# Mutating a minibinder against a HicB family antitoxin

The target is a HicB family antitoxin from a type II toxin-antitoxin system, and the sequence used here may represent a single domain of it. The site of interest spans strands, their adjoining loops and a helical surface, with a mixture of aromatic, aliphatic and charged side chains.

Target sequence: MKKIKAIIEKANDGGISIYSEDVNGAYGFGLTEQEAKNDFISILEEQAEYYSEKHGEFPVWYKSGYSVSYIYDLSGFFEAFPFINASKFAKEIGLNESVMRKYKGKIVTASEKQKAIIQEGYNNILKRMEAVRF

Starting minibinder, 72 residues: MTLPEQLAEVLVQVAEVMAERHTGAGEHLVRQVLQAYEDGDLDEMNIYMLRRFVANPEFAGAIQRAAREANQ

In silico complex, binder last:
Amino acid sequence: MKKIKAIIEKANDGGISIYSEDVNGAYGFGLTEQEAKNDFISILEEQAEYYSEKHGEFPVWYKSGYSVSYIYDLSGFFEAFPFINASKFAKEIGLNESVMRKYKGKIVTASEKQKAIIQEGYNNILKRMEAVRF
Amino acid sequence: MTLPEQLAEVLVQVAEVMAERHTGAGEHLVRQVLQAYEDGDLDEMNIYMLRRFVANPEFAGAIQRAAREANQ
Repeated sequence: MKKIKAIIEKANDGGISIYSEDVNGAYGFGLTEQEAKNDFISILEEQAEYYSEKHGEFPVWYKSGYSVSYIYDLSGFFEAFPFINASKFAKEIGLNESVMRKYKGKIVTASEKQKAIIQEGYNNILKRMEAVRF
Repeated sequence: MTLPEQLAEVLVQVAEVMAERHTGAGEHLVRQVLQAYEDGDLDEMNIYMLRRFVANPEFAGAIQRAAREANQ
């Protein structure tokens, strides 16, 4: 089974871009996250169909079944959750506010080490929010 | 028309779209196709995906909506 890693980013013109290094030419775009995911899946299906027309059979990744794992670039995260302020998010998890704004704007890409720190801080916020009662 | 000639033609169109509204998907698509070309792996699917990208009506709509939001 093929696990296709797809990266969610902010599009420069607004909306969400999705791309994958696991399937050449795979991309998706939409004004919302769900629209972008639908478009990305549509393109994967088109690529499999095209391969089948050219070669007489579907590609192995399609025949064996596939799943998509969506990974957020921070620009995509803030675009998908526009009610979250980048500076306040950084302050809450103990990271530099200016650097987080650069991640939001796609000026700088977070390292794997920085993404792990952000993930831990994000998980802590979720745990706190999960405990909230109205 | 050869695949490299088709690539050159569609890249002009991609550049025009990207110059007005750059997208992460467009940037990566171009990078992947150019890498395939350098590796000797350029194929018709690469060209098709670029042509689909420039013809996408939702992309045109996103450009128009982004322009309206920038004026607020």

All structures and outcomes here come from comparing computed models of the complex, and none is measured. Each design is made from the best one so far, the incumbent, and judged against it. Mutations are always in the binder, and target residues are identified as such.

## Design 1: N56->F

N56 lies in helix 3. The starting binder cannot be placed reliably on the target, so this asparagine has no assignable partners. Replacing it with phenylalanine is predicted to be highly advantageous, and the design becomes the incumbent.

F56 rests against target F29. A large nonpolar ring probably gives the binder an anchor that a small, polar amide cannot supply.

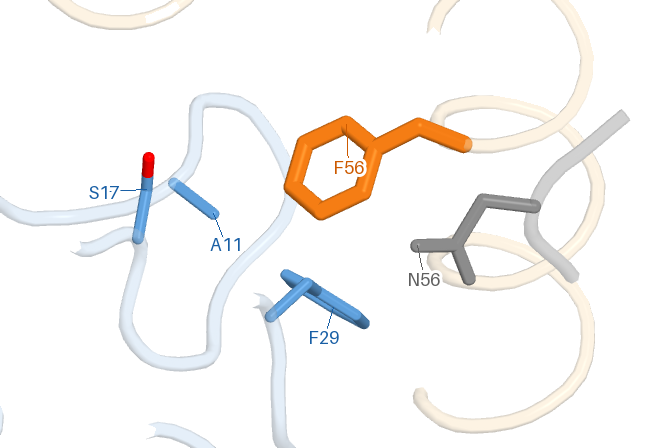
N56->F near target A11, S17 and F29, with the old binder laid onto the new pose, the old side chain gray, the new one orange and target residues blue. The close-ups each come from a single predicted structure, whose polar contacts are dashed; some don't hold up in repeat predictions, and the text doesn't count them.

## Design 2: Q32->E

In helix 2, Q32 lies against target N24 and hydrogen bonds to the backbone of target G25. Glutamate is predicted to be tolerated, with no real gain, so the incumbent stands.

E32 keeps both interactions, while a few contacts shift elsewhere. The two side chains have nearly the same shape, which may matter more here than charge.

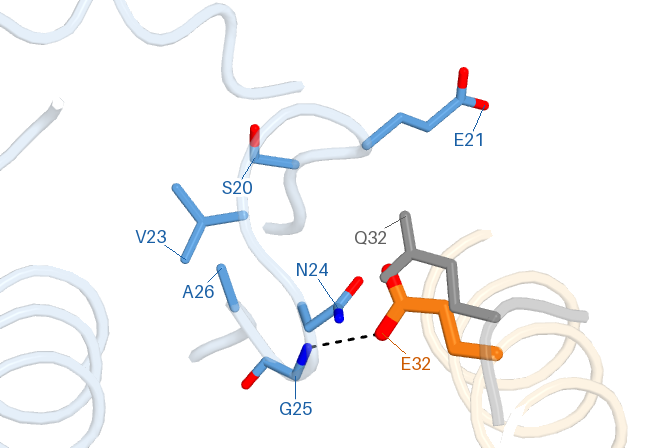
Q32->E beside target N24 and G25.

## Design 3: F56->W

The phenylalanine that meets target F29 is enlarged to tryptophan. The change is computed to be neutral, and F56 stays.

W56 also sits against target F29, although binder H22 loses a backbone hydrogen bond to target N12. There seems to be room for a larger aromatic group but no reward for it.

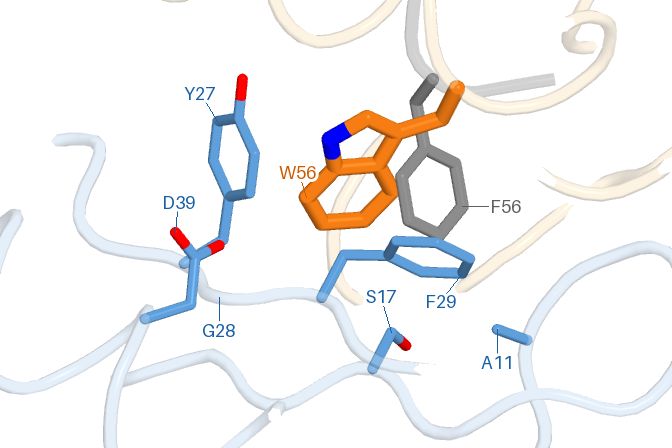
F56->W with target Y27, F29 and D39 among the surrounding residues.

## Design 4: P57->K

P57, in helix 3, only grazes target D13. Lysine here is computed to be strongly favorable and joins F56 in the new incumbent.

K57 forms a salt bridge with target D13. Binder H28 and D43 also gain hydrogen bonds to target Y27 and Y50, respectively, while contacts with target N12 and G25 are lost. The charge pair is a likely source of the gain. Removing proline may help too, since it lacks the backbone NH that a helix uses for hydrogen bonding.

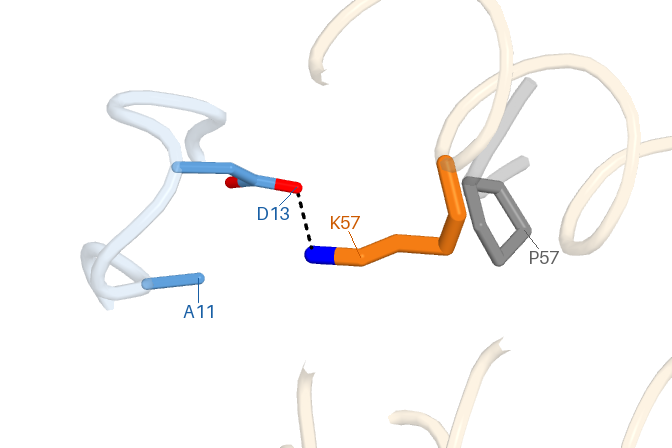
P57->K next to target A11 and D13.

## Design 5: L29->E and F59->W

L29 in helix 2 contacts target Y27, and F59 in helix 3 contacts target L31. Changing them to glutamate and tryptophan is predicted to be damaging, and neither is kept.

E29 lies against target G25 and Y27, while W59 only brushes target F29 and L31. Binder H28 and R52 lose their hydrogen bonds to target Y27, though others form. A carboxylate beside that ring may be costly to desolvate, or the tryptophan may fit poorly; the pair does not separate these explanations.

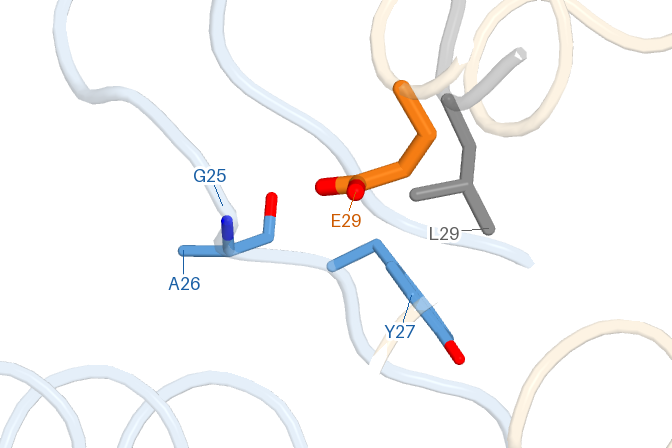
L29->E near target G25, A26 and Y27.

## Design 6: H28->F and R31->P

Both mutations fall in helix 2. H28 touches target Y19, E21 and Y27 and hydrogen bonds to the latter two, whereas R31 has no consistent partner. Phenylalanine and proline together are computed to be strongly unfavorable, leaving the incumbent in place.

F28 still meets target Y19 and E21, but the hydrogen bonds and its contact with target Y27 are gone. P31 has no consistent partner either, yet it could distort the helix. Either mutation might account for the loss.

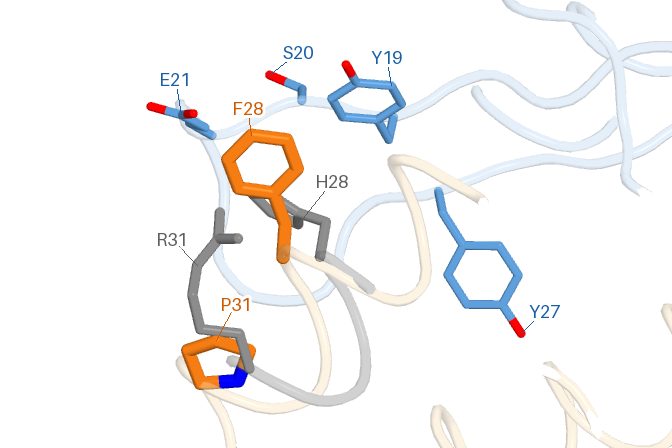
H28->F and R31->P with target Y19, S20, E21 and Y27.

## Design 7: F53->T

F53 sits one helical turn from F56 and also leans on target F29. Threonine in its place is predicted to be severely damaging and is discarded.

The binder no longer has a reliable placement on the target. This single mutation suggests that F53 is central to the nonpolar contact. Threonine is probably too short to replace the ring, and its branched side chain is less suited to a helix.

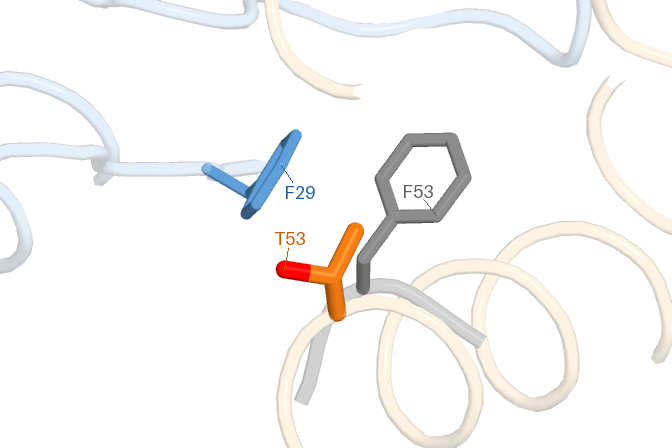
F53->T beside target F29.

## Design 8: K57->R

K57 pairs with target D13, and arginine preserves its positive charge. The swap is predicted to be tolerated without benefit, so lysine remains.

R57 keeps the salt bridge and adds a hydrogen bond to target S17. The charge pair appears to be what counts, and an extra hydrogen bond need not improve a design.

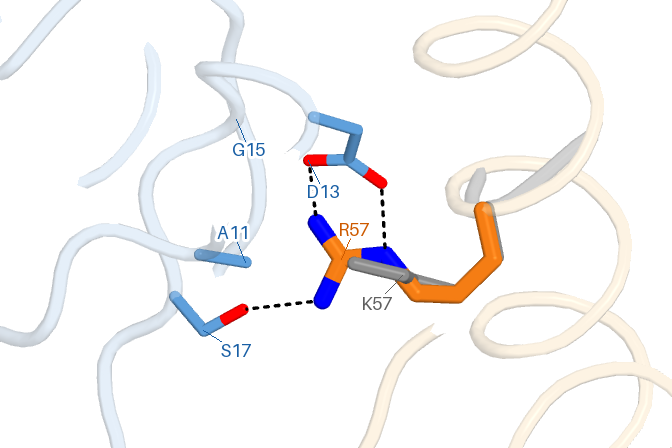
K57->R near target D13 and S17.

## Design 9: R31->Y and F59->L

Tyrosine replaces R31, which makes no lasting target contact, and leucine replaces F59, which rests on target L31. The computed result is essentially unchanged, and the incumbent holds.

Y31 finds no regular partner, and L59 makes only slight contact with target L31. Neither original side chain seems essential, although opposing effects could be hidden within the pair.

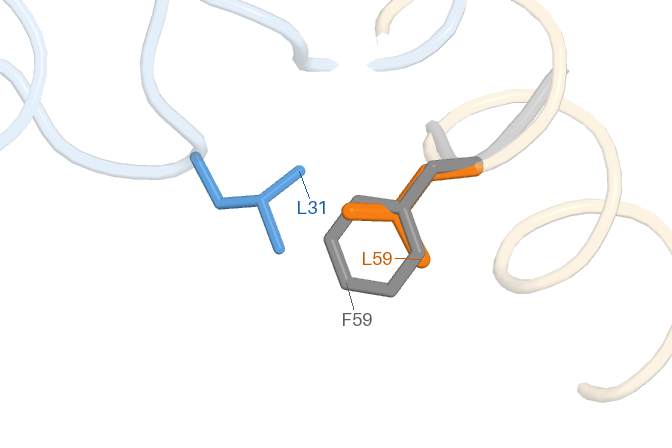
F59->L beside target L31.

## Design 10: R21->G and M45->Y

R21, in the loop before helix 2, touches target D13. M45, in helix 3, lies against target Q47 and Y50. Introducing glycine and tyrosine is predicted to be very damaging, and both are dropped.

The G21 backbone hydrogen bonds to target K106. Y45 retains the methionine's neighbors and adds a hydrogen bond to target E46. The binder loop gains other contacts, but H28 loses its hold on target Y27, and D43 no longer packs against target Y50. A more flexible loop or a bulkier residue at 45 may shift the binder at the expense of more useful interactions.

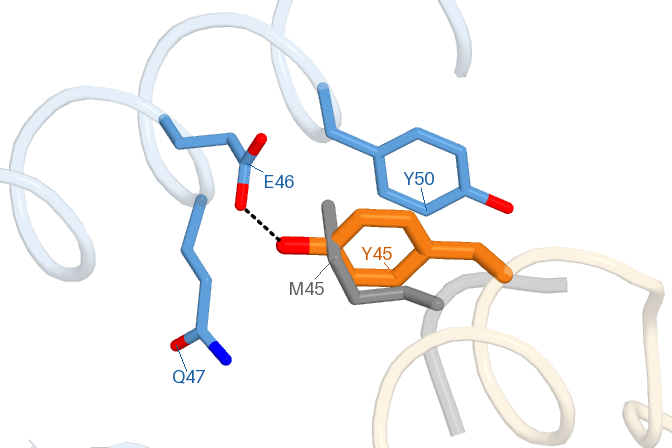
M45->Y among target E46, Q47 and Y50.

## Design 11: M49->V and I63->K

Along helix 3, M49 spans target Y27 and I43, while I63 just reaches target L31. Valine and lysine at these positions are predicted to be tolerated, but bring no advance and are not adopted.

The shorter V49 keeps only target Y27, and K63 settles against target L31. Binder Y48 picks up contact with target I43, which may compensate for the methionine's lost reach.

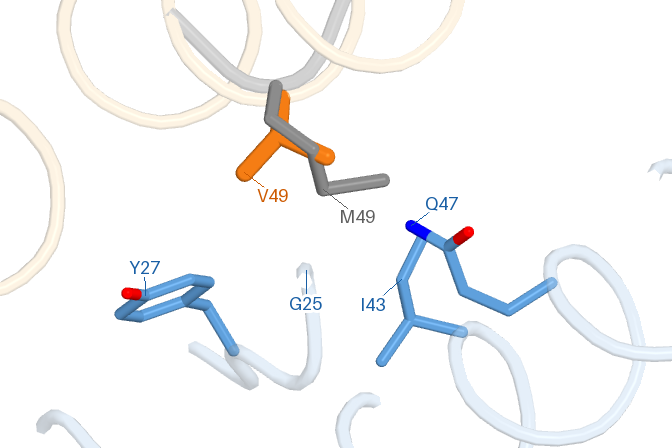
M49->V with target Y27, I43 and Q47.

## Design 12: R21->P

The loop arginine that touches target D13 becomes proline. This is computed to be neutral, and the incumbent is retained.

P21 has no persistent target contact, and binder R52 loses its interactions with target Y27 and F29. The arginine at 21 therefore seems to contribute little, and this loop can apparently accommodate a constrained backbone.

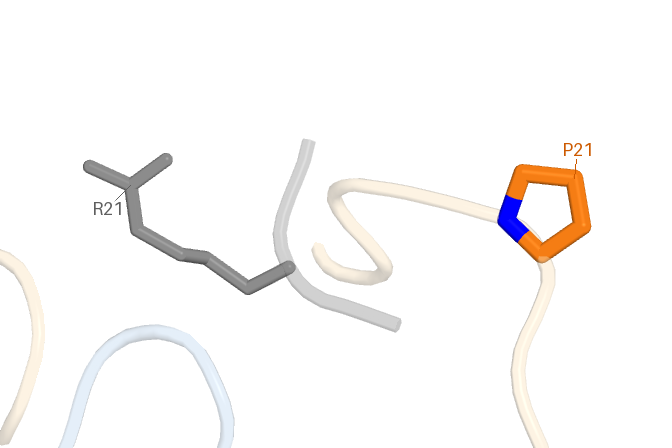
R21->P, with the old binder laid onto the new pose and no target residue near enough to draw.

## Design 13: F56->I

In the incumbent, F56 nestles against target G15, F29 and G30. Substituting isoleucine is computed to be highly unfavorable, so phenylalanine stays.

I56 contacts target Y27 and F29 but neither glycine, and binder H28 disengages from target Y27. Hydrophobicity alone appears insufficient. Phenylalanine and tryptophan both outperform asparagine and isoleucine here, which suggests that a flat ring suits the surface left open by the target's glycines.

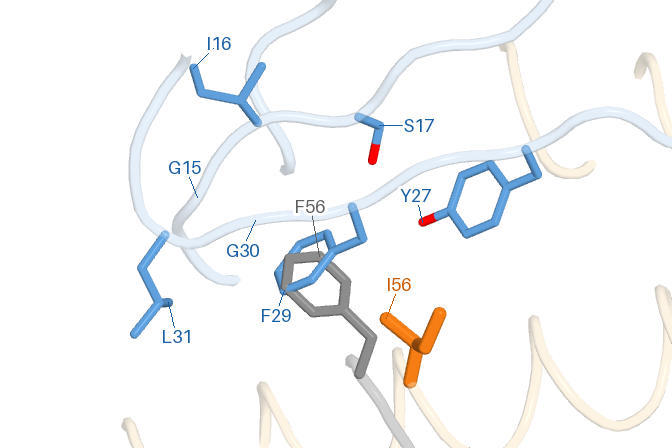
F56->I surrounded by target G15, Y27, F29 and G30.

## Design 14: R52->K

R52 in helix 3 forms a salt bridge with target D39, lies along target F29 and I43, and hydrogen bonds to the backbone of target Y27. Lysine is predicted to be tolerated, without displacing the incumbent.

K52 preserves the salt bridge and packing but gives up the hydrogen bond. A long aliphatic stem ending in a positive charge seems to be enough.

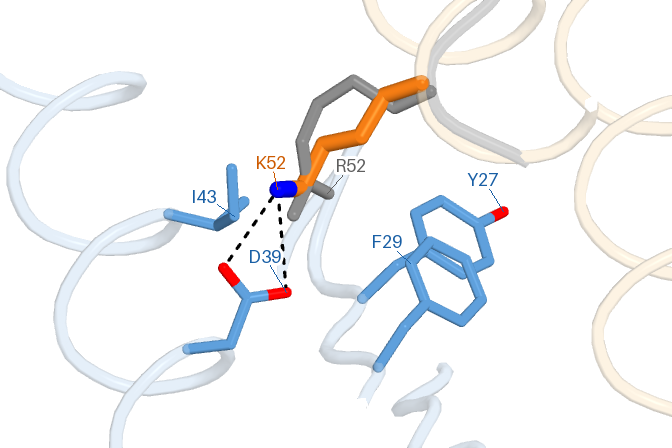
R52->K with target Y27, F29, D39 and I43.

## Design 15: R21->S and G24->R

R21 touches target D13, and G24, early in helix 2, hydrogen bonds through its backbone to target E9. Serine at 21 with arginine at 24 is predicted to be advantageous. Both are carried forward alongside F56 and K57.

S21 hydrogen bonds to target N12 and D13. R24 keeps the backbone bond and extends across target E9, Y19 and K106, despite that lysine's like charge. Binder T23 also gains contact with target E9. The improvement could come from the loop's hydrogen bonds, the added packing or both, as neither mutation is tested alone.

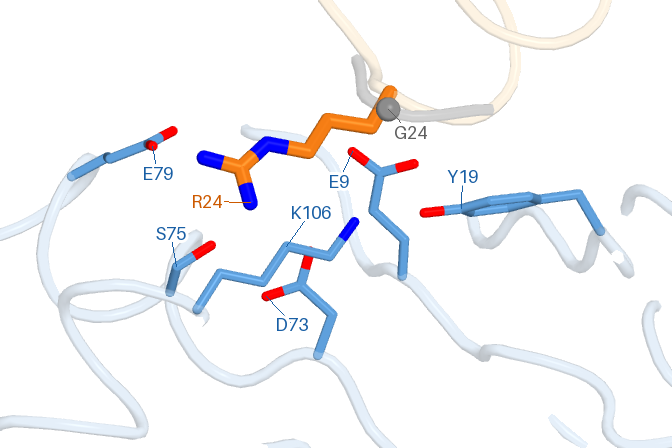
G24->R near target E9, Y19 and K106.

## Design 16: K57->R alongside S21 and R24

K57 still pairs with target D13, and arginine is now tried in the updated incumbent. Once again the computed effect is negligible, and lysine is kept.

R57 maintains the salt bridge, while binder S21 loses contact with target D13 and F56 gains contact with target L31. Either cation appears to serve in both backgrounds.

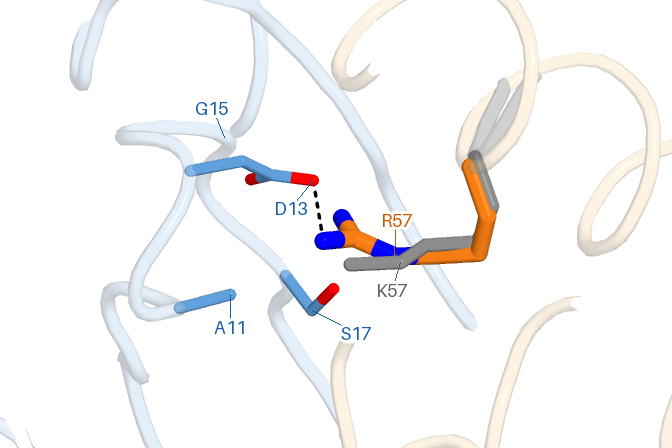
K57->R with target A11, D13, G15 and S17.

## Design 17: F59->R

The phenylalanine resting on target L31 is exchanged for arginine. The mutation is predicted to be tolerated, leaving the incumbent as it is.

R59 also lies against target L31, presumably using the nonpolar part of its side chain. Together with the leucine variant, this suggests that position 59 does not require a ring.

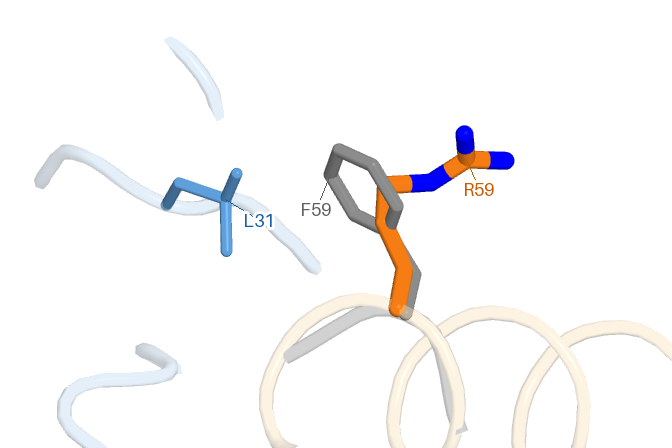
F59->R next to target L31.

## Design 18: Y48->H

Y48 in helix 3 both packs against target E46 and hydrogen bonds to it. Histidine is computed to make little difference and is not retained.

H48 keeps the hydrogen bond but not the packing, so a smaller polar ring seems adequate here.

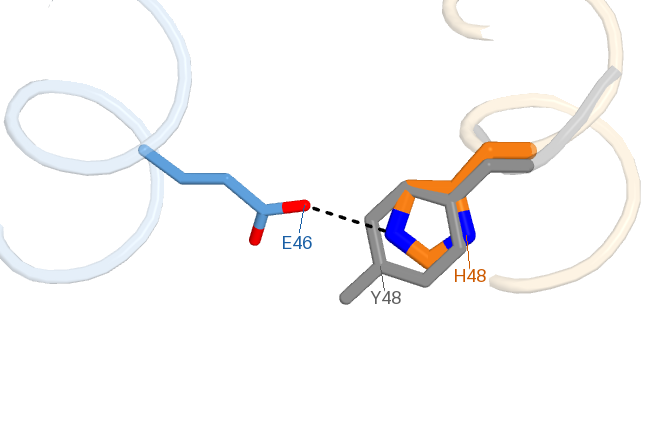
Y48->H beside target E46.

## The resulting binder

The best overall is design 15, which carries R21->S, G24->R, N56->F and P57->K. It is computed to be far more favorable than the start, and its interface is predicted with confidence.

Final sequence: MTLPEQLAEVLVQVAEVMAESHTRAGEHLVRQVLQAYEDGDLDEMNIYMLRRFVAFKEFAGAIQRAAREANQ

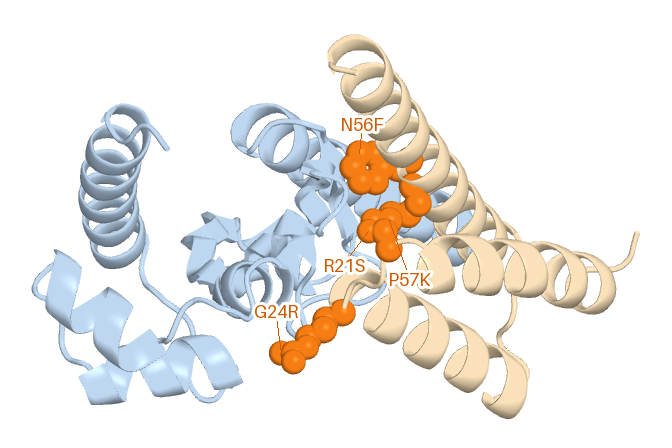
The whole final complex, with the target pale blue, the binder pale orange and the side chains that differ from the start as orange spheres.

## What this target wants from a binder

The predictions favor aromatic side chains at binder positions 53 and 56, gathered around target F29. Phenylalanine serves at both, and tryptophan is accepted at 56. Beside them, the models favor a positive charge at 57 for target D13 and retain another at 52 for target D39. Lysine and arginine do comparably well at each.

A second region of contact involves helix 2 and the loop before it. Serine at 21 and arginine at 24 are favored as a pair, reaching target N12, D13, E9 and Y19. H28 and L29 look worth preserving against target Y27: the contact between H28 and that tyrosine disappears in several unfavorable designs, although its role is never isolated. Positions 32, 48, 49, 59 and 63 show more latitude, each accepting at least one substitution.

The predictions argue most directly against threonine at 53, asparagine or isoleucine at 56, and proline at 57. They also disfavor E29 with W59, F28 with P31, and G21 with Y45, without establishing which member of each pair is responsible. Several of these designs gain new contacts and still fare worse, so an added interaction is best judged by what happens to the rest of the modelled interface.